# Designing a minibinder against a DUF2383 protein

The target is the DUF2383 domain-containing protein from *Planctobacterium marinum*.

Target sequence: MNESISNKAEYIFVQRLQEVCKHLSSFYSNAAAHASTYMLRTHMQAFNSVMREAVESLLPFQSNRLKLSEQNNDALCKVESAYKEQQSQLSQLPTTAWVMDSNKRLREFLALLRKLTQAQEDKLLRYVLSDITAQLQLKHDQLLEKLNRQQDRFPASVN

Starting binder: RRRRESEEEKRKRRRENNFLEDLVKERFFDEKKRTNKDRLFRYFKYALKLHNDKEETREAIELWKEIFKKNGQYDVFKKLKKELK

Backbone model:
């Protein structure tokens, strides 16, 4: 048996999710430092706080042996890779560009989190995941509302 | 007829309730994080929508109700639940 060759990435769900949250925390910490306005800095710091709290709230579940499906791991990897790539570009892109891209990445992560939360049979883990997802969704919607207010100062000619 | 709940089941339920109580305290009762009513209502609504079905949602609502009552915050819970309509 060739364990090293045939060893598919069997990811422990909780540990893998914590790793992803740590990378997003790193991104949002750096994004806050590059934010051009107080409003954006405050929101990036809020996203960072949610990600750091997510890692901590999952600590009681680190010994949980629940495995992450290959499909769901691939989805997490895509989100993680996109955030890592975007982090390297923060100093090179205008603020509007990286904010819009990070909003897209966050929507993708939230969609994945909702799916993962709804799939949980462990009641405590489902409650923790729902809390993480709800906090993150709240902060995301608050940012979008503020960005839309700026857009609404110049309303579209159509009605 | 109702089945007698084992001591292990009682212990598990108690641990689950204590864990959830700590989480709710962190989100709703922390003085530094207490925010306007709209933020609390949105969080409450979003968290409840993530359960699989109406029975799980109803169970979560009842657990949250008891936690709010235990912490002298039942009036806050009633306002939050009223806004779900």
């Amino acid at each position: 048996m060739n364990e090293s060759i045939s060893n598919k990435a069997e990811y422990i769900f909780v540990q893998r999710l914590q790793e992803v949250c740590k990378h997003l925390s790193s991104f949002y910490s750096n994004a806050a430092a590059h934010a051009s306005t107080y409003m954006l800095r405050t929101h990036m710091q809020a996203f960072n706080s949610v990600m750091r709290e997510a890692v901590e709230s999952l600590l009681p579940f680190q010994s949980n042996r629940l495995k992450l499906s290959e499909q769901n791991n691939d989805a997490l990897c895509k989100v993680e890779s996109a955030y890592k790539e975007q982090q390297s570009q923060l100093s090179q892109l205008p603020t509007t560009a990286w904010v819009m891209d990070s909003n897209k990445r966050l929507r993708e992560f939230l969609a994945l989190l909702r799916k993962l939360t709804q799939a949980q049979e462990d009641k405590l883990l489902r409650y923790v995941l729902s809390d993480i997802t709800a906090q993150l969704q709240l902060k995301h919607d608050q940012l979008l509302e503020k960005l839309n207010r700026q857009q609404d100062r110049f309303p579209a000619s159509v009605n | 007829r109702r089945r007698r709940e084992s001591e292990e089941e009682k212990r598990k339920r108690r641990r689950e309730n204590n864990f959830l109580e700590d989480l709710v305290k962190e989100r709703f009762f922390d003085e530094k994080k207490r925010t306007n009513k709209d933020r609390l209502f949105r969080y409450f609504k979003y968290a409840l929508k993530l359960h699989n079905d109406k029975e799980e949602t109803r169970e979560a609502i009842e657990l949250w109700k008891e936690i709010f009552k235990k912490n002298g915050q039942y009036d806050v819970f009633k306002k939050l639940k009223k806004e779900l309509k």

Nothing here is measured: every structure and every effect on binding is a model's prediction.

## Round 1: Arg27 to Lys, Asn52 to Met

With Arg27 to Lys and Asn52 to Met, the binder's predicted affinity stays about level with the start. In helix 1, Lys27 keeps arginine's salt bridges to target Glu53 and Asp131 but loses target Gln135. In a loop, Met52 gives up the hydrogen bond to the backbone of target Gln118. The lost contacts appear dispensable, and the start remains the working design.

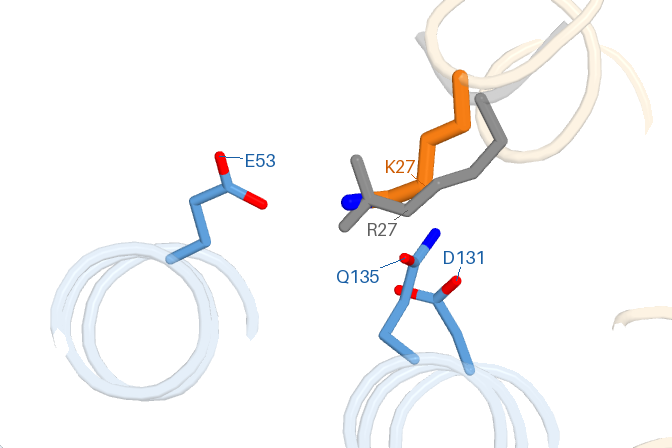
Arg27 to Lys, with the old side chain gray, the new one orange, and target Glu53, Asp131 and Gln135 blue. Dashes in these pictures mark polar contacts in a single prediction; some don't hold up in repeat predictions, and the text doesn't count them.

## Round 2: Arg42 to Tyr, Leu63 to Tyr

Arg42 to Tyr and Leu63 to Tyr bring a predicted loss in complex formation. Arg42 in helix 2 pairs with target Glu145 and lies against Leu138, while Leu63 in helix 3 touches target Tyr127. The variant cannot be placed reliably, so its contacts offer no explanation. Both edits are dropped.

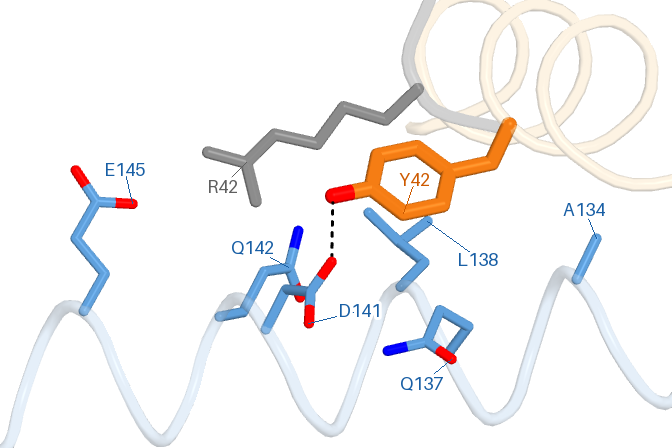
Arg42 to Tyr, near target Leu138, Asp141 and Glu145.

## Round 3: Arg27 to Ser

What Arg27 to Ser does is sharply reduce predicted binding, leaving no dependable model of the complex. Serine is short and neutral, so it cannot replace the salt bridges to target Glu53 and Asp131. Since lysine is tolerated, a positive charge with enough reach probably matters here. Arg27 stays.

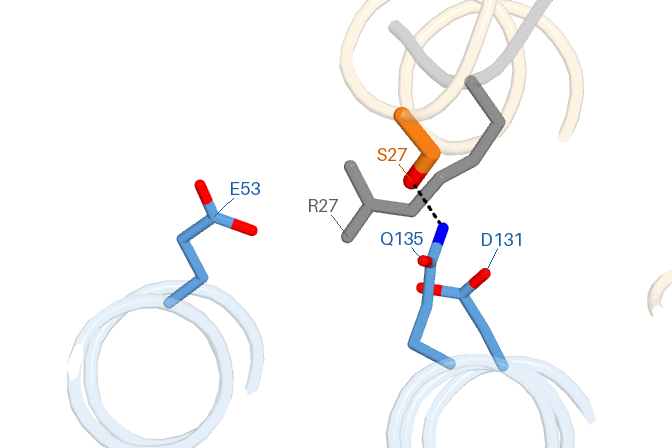
Arg27 to Ser, beside target Glu53, Asp131 and Gln135.

## Round 4: Ala47 to Phe

The predicted binding verdict on Ala47 to Phe: improved. Alanine in helix 2 only grazes target Ser130 and Ala134, whereas the phenyl ring rests against target Tyr127, Ser130 and Asp131, probably filling unused space. Binder Phe19 also gains contact with target Tyr127 as binder Leu63 loses it. Phe47 joins the working design.

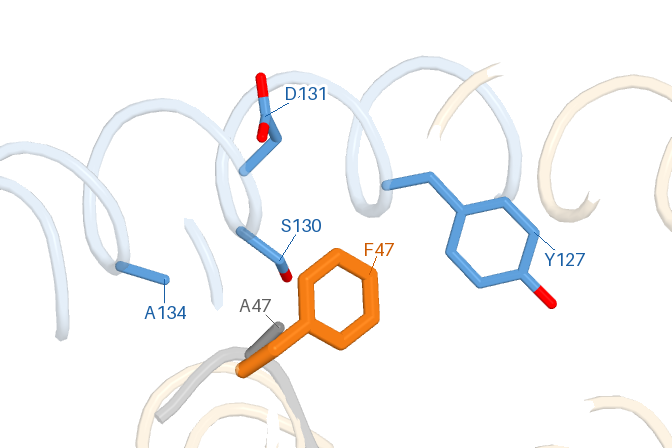
Ala47 to Phe, with target Tyr127, Ser130, Asp131 and Ala134.

## Round 5: Arg42 to Glu, Tyr46 to Met

Following Arg42 to Glu and Tyr46 to Met, both in helix 2, the binder is expected to bind about as strongly as before. Glu42 loses the bridge to target Glu145 and sits near the like-charged Asp141. Met46 keeps target Ala134 and Gln137 but loses Leu138 and the hydrogen bond to Asp141. Binder Arg39 now pairs with target Glu145, which may compensate. Neither edit is kept.

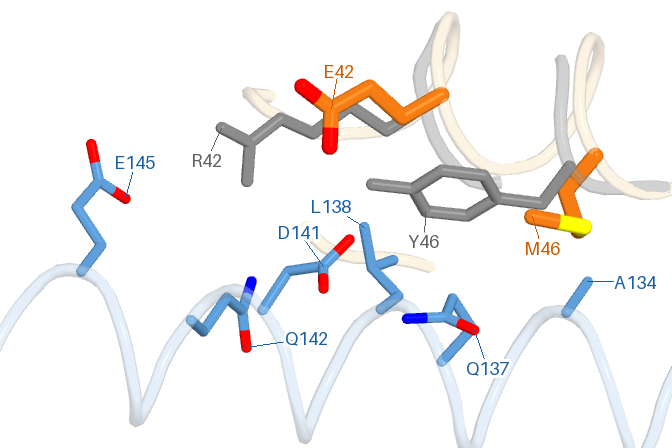
Arg42 to Glu and Tyr46 to Met, with target Ala134, Gln137, Leu138, Asp141 and Glu145.

## Round 6: Tyr46 to Asn, Phe47 to Asp

With Tyr46 to Asn and Phe47 to Asp, computed affinity sinks far below the working design's. Asn46 trades tyrosine's contacts for a hydrogen bond to target Arg114, and Asp47 hardly reaches target Tyr127 and Ser130. The binder shifts, and its Tyr43 loses a hydrogen bond to target Asp131. Removing both rings and adding an acid near Asp131 may each contribute. Both edits are discarded.

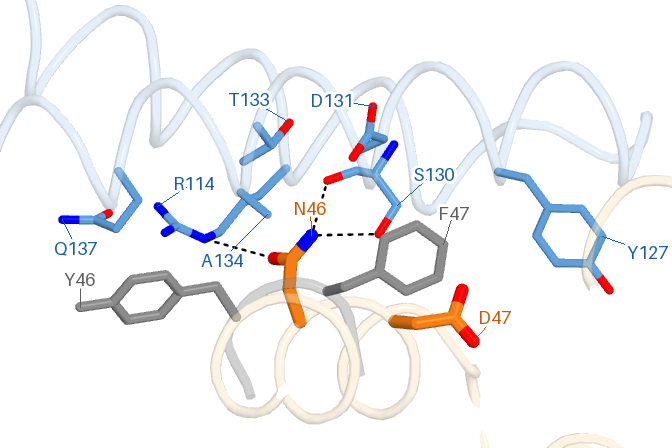
Tyr46 to Asn and Phe47 to Asp, with target Arg114, Tyr127, Ser130 and Asp131.

## Round 7: Leu20 to Phe, Tyr43 to Thr

The modelled consequence of Leu20 to Phe and Tyr43 to Thr is a large loss in complex formation. Leu20 in helix 1 touches target Tyr127. Tyr43 in helix 2 hydrogen-bonds to target Asp131 and covers Ala134 and Gln135. Threonine may be too short for that job, but the variant's placement is uncertain and neither edit is isolated. The working design stands.

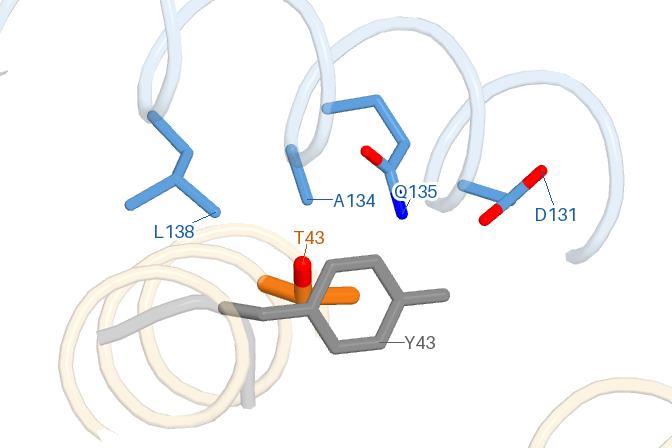
Tyr43 to Thr, laid onto the earlier pose, with target Asp131, Ala134, Gln135 and Leu138.

## Round 8: Glu16 to Tyr, Tyr43 to Arg

Together, Glu16 to Tyr and Tyr43 to Arg greatly reduce predicted binding. Glu16 in helix 1 forms a salt bridge with target Lys123 and lies against Leu124, and the variant finds no convincing binding position. Tyr43 is again replaced in a poor variant, which suggests it matters without proving it. Neither edit carries forward.

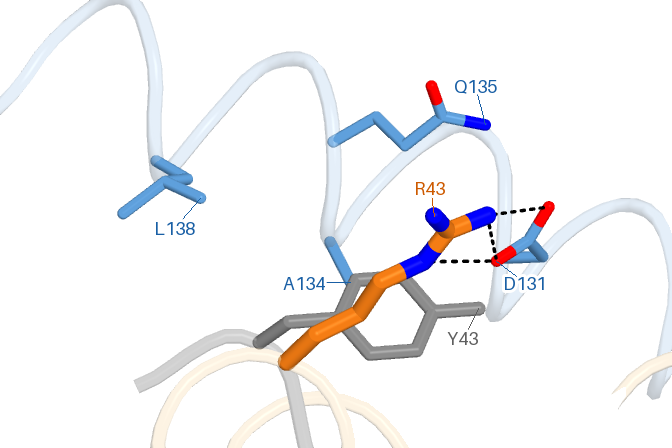
Tyr43 to Arg, with target Asp131, Ala134, Gln135 and Leu138.

## Round 9: Glu16 to Pro

For Glu16 to Pro, the computed binding verdict is steady. Proline still touches target Leu124 but loses the bridge to Lys123, while target Tyr127 exchanges binder Leu20 for Leu63. The bridge seems dispensable here, and proline's tendency to disturb helices has no evident cost. The working design keeps Glu16.

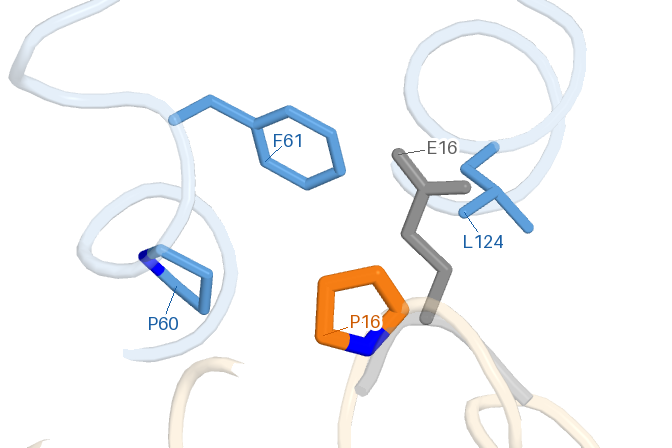
Glu16 to Pro, with the old binder laid onto the new pose, near target Pro60, Phe61 and Leu124.

## Round 10: Arg27 to Tyr

Following Arg27 to Tyr, the binder is predicted to bind far more weakly, and its placement becomes unreliable. Tyrosine offers bulk but no charge for target Glu53 and Asp131. Alongside serine and lysine, this suggests that size cannot substitute for a positive charge. Arg27 is retained.

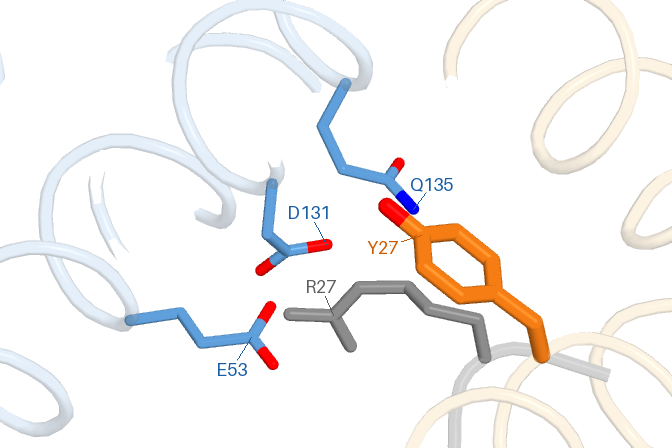
Arg27 to Tyr, laid onto the earlier pose, with target Glu53, Asp131 and Gln135.

## Round 11: Leu23 to Ile, Tyr46 to Trp

With Leu23 to Ile and Tyr46 to Trp, predicted affinity falls below the working design's. Ile23 in helix 1 keeps target Asp131 and adds Tyr127. Trp46 retains tyrosine's contacts except target Leu138. That loss, or isoleucine's weaker preference for helices, could be responsible, but the contacts do not settle it. Both edits are dropped.

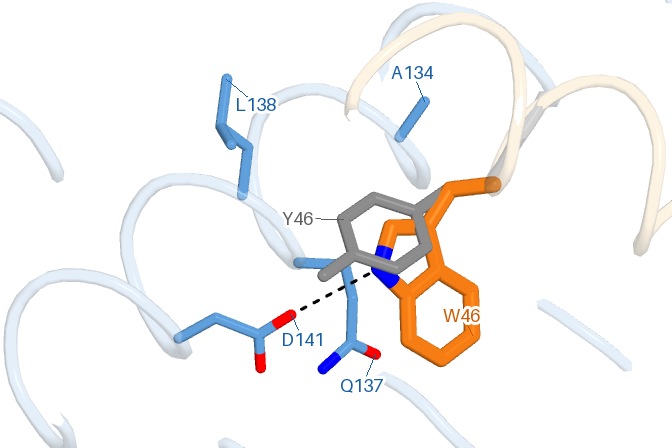
Tyr46 to Trp, with target Ala134, Gln137, Leu138 and Asp141.

## Round 12: Arg15 to Lys, Thr35 to Ile

Arg15 to Lys and Thr35 to Ile yield a predicted gain in complex formation. Lys15 in helix 1 settles against target Leu124, which arginine only brushes. Loop position 35 has no lasting target contact either way. The backbone of binder Leu50 gains a hydrogen bond to target Arg126, while binder Glu16 loses its salt bridge and binder His51 leaves target Tyr127. Credit cannot be divided, and both edits enter the working design.

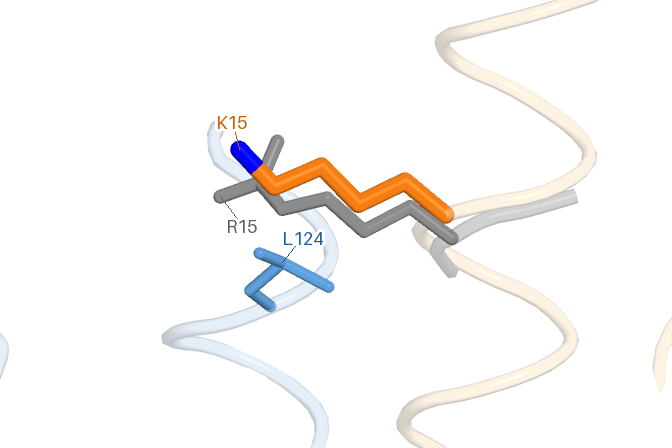
Arg15 to Lys, beside target Leu124.

## Round 13: Glu56 to Ala, Ala60 to Phe

What Glu56 to Ala and Ala60 to Phe do is boost modelled binding. In helix 3, Ala56 gives up a salt bridge to target Arg126, and position 60 goes from no stable contact to skimming target Tyr127. Binder Leu50 and Asn52 also lose hydrogen bonds to the target, so the contacts do not explain the gain. Both edits are kept.

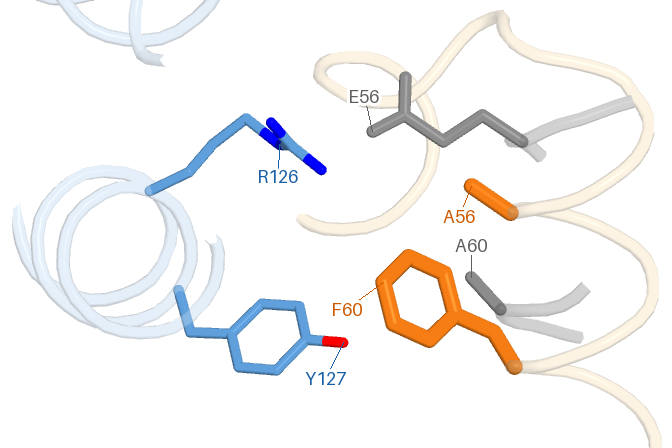
Glu56 to Ala and Ala60 to Phe, with target Arg126 and Tyr127.

## Round 14: Phe19 to Tyr, Lys49 to Glu

The predicted binding verdict on Phe19 to Tyr with Lys49 to Glu: much worse. Either ring in helix 1 meets target Leu124, Tyr127 and Val128, and position 49 in helix 2 still only grazes target Gln118. The unchanged contacts give no reason, though a hydroxyl in a nonpolar patch or the charge reversal could be costly. Neither edit is adopted.

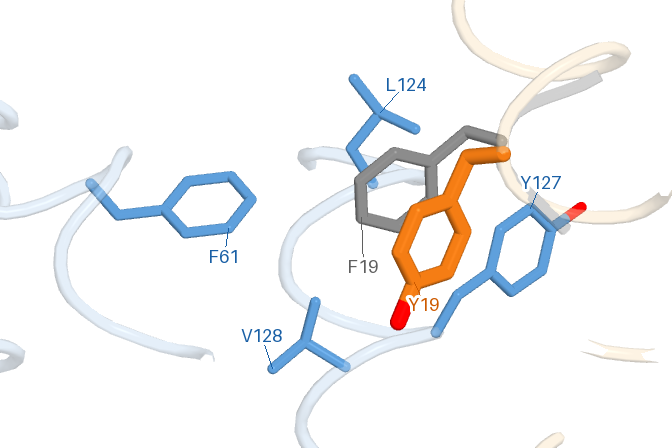
Phe19 to Tyr, with target Phe61, Leu124, Tyr127 and Val128.

## Round 15: Glu16 to Leu, Phe19 to Tyr

Following Glu16 to Leu and Phe19 to Tyr, binding is expected to be far weaker. In the working design, Glu16 again pairs with target Lys123. Leucine loses that partner, keeps target Leu124 and adds Tyr127, while Tyr19 retains phenylalanine's contacts. This round alone cannot separate the edits, and both are discarded.

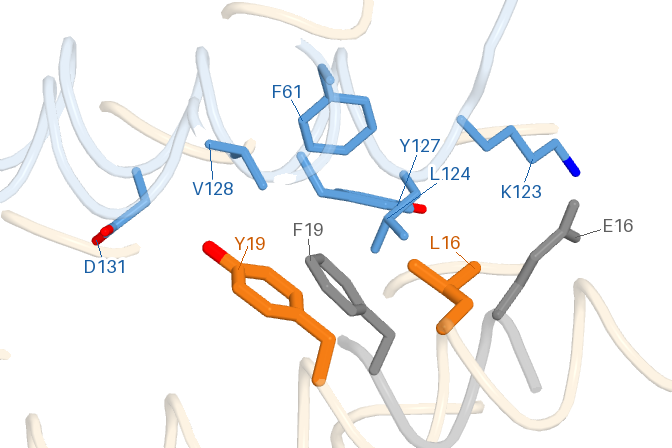
Glu16 to Leu and Phe19 to Tyr, with target Lys123, Leu124, Tyr127 and Val128.

## Round 16: Glu16 to Leu

With Glu16 to Leu alone, predicted affinity sinks far below the working design's, so round 15 says little about Tyr19. Leucine again exchanges target Lys123 for Tyr127. Proline loses the same salt bridge harmlessly in an earlier design, so the cause may lie in leucine itself or in the changed background. Glu16 stays.

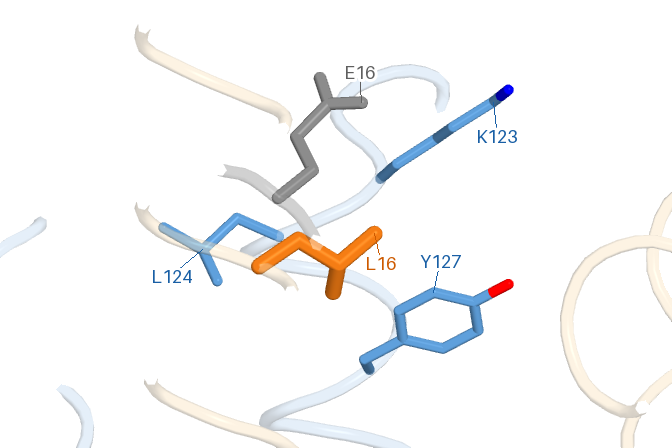
Glu16 to Leu, with target Lys123, Leu124 and Tyr127.

## The best design

The working design from round 13 is best overall, with far better predicted binding than the start and a confidently modelled interface. It carries Arg15 to Lys, Thr35 to Ile, Ala47 to Phe, Glu56 to Ala and Ala60 to Phe.

Final binder: RRRRESEEEKRKRRKENNFLEDLVKERFFDEKKRINKDRLFRYFKYFLKLHNDKEATREFIELWKEIFKKNGQYDVFKKLKKELK

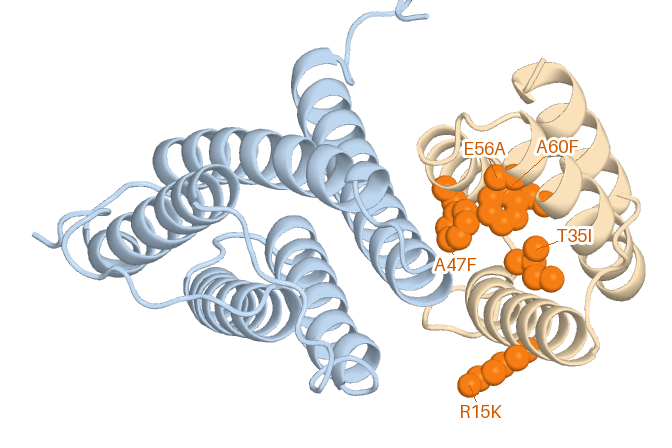
The final complex, with the target pale blue, the binder pale orange and side chains that differ from the start as orange spheres.

## What this target wants

The predictions favor a binder that covers the target helix around Tyr127 and Asp131. The clearest preferences are a long, positive side chain at binder position 27, facing target Glu53 and Asp131, and phenylalanine at 47. Binder Phe19, Leu20, Leu23 and Leu50 supply nonpolar packing, and Tyr43 hydrogen-bonds to target Asp131, though none is edited alone. Binder positions 42 and 46 tolerate glutamate and methionine together. Lys15 with Ile35, and Ala56 with Phe60, are supported only as pairs.

The predictions argue against serine or tyrosine at binder position 27 and leucine at 16. Less certainly, they disfavor replacing Tyr43, putting tyrosine at 19, or using small polar residues at 46 and 47.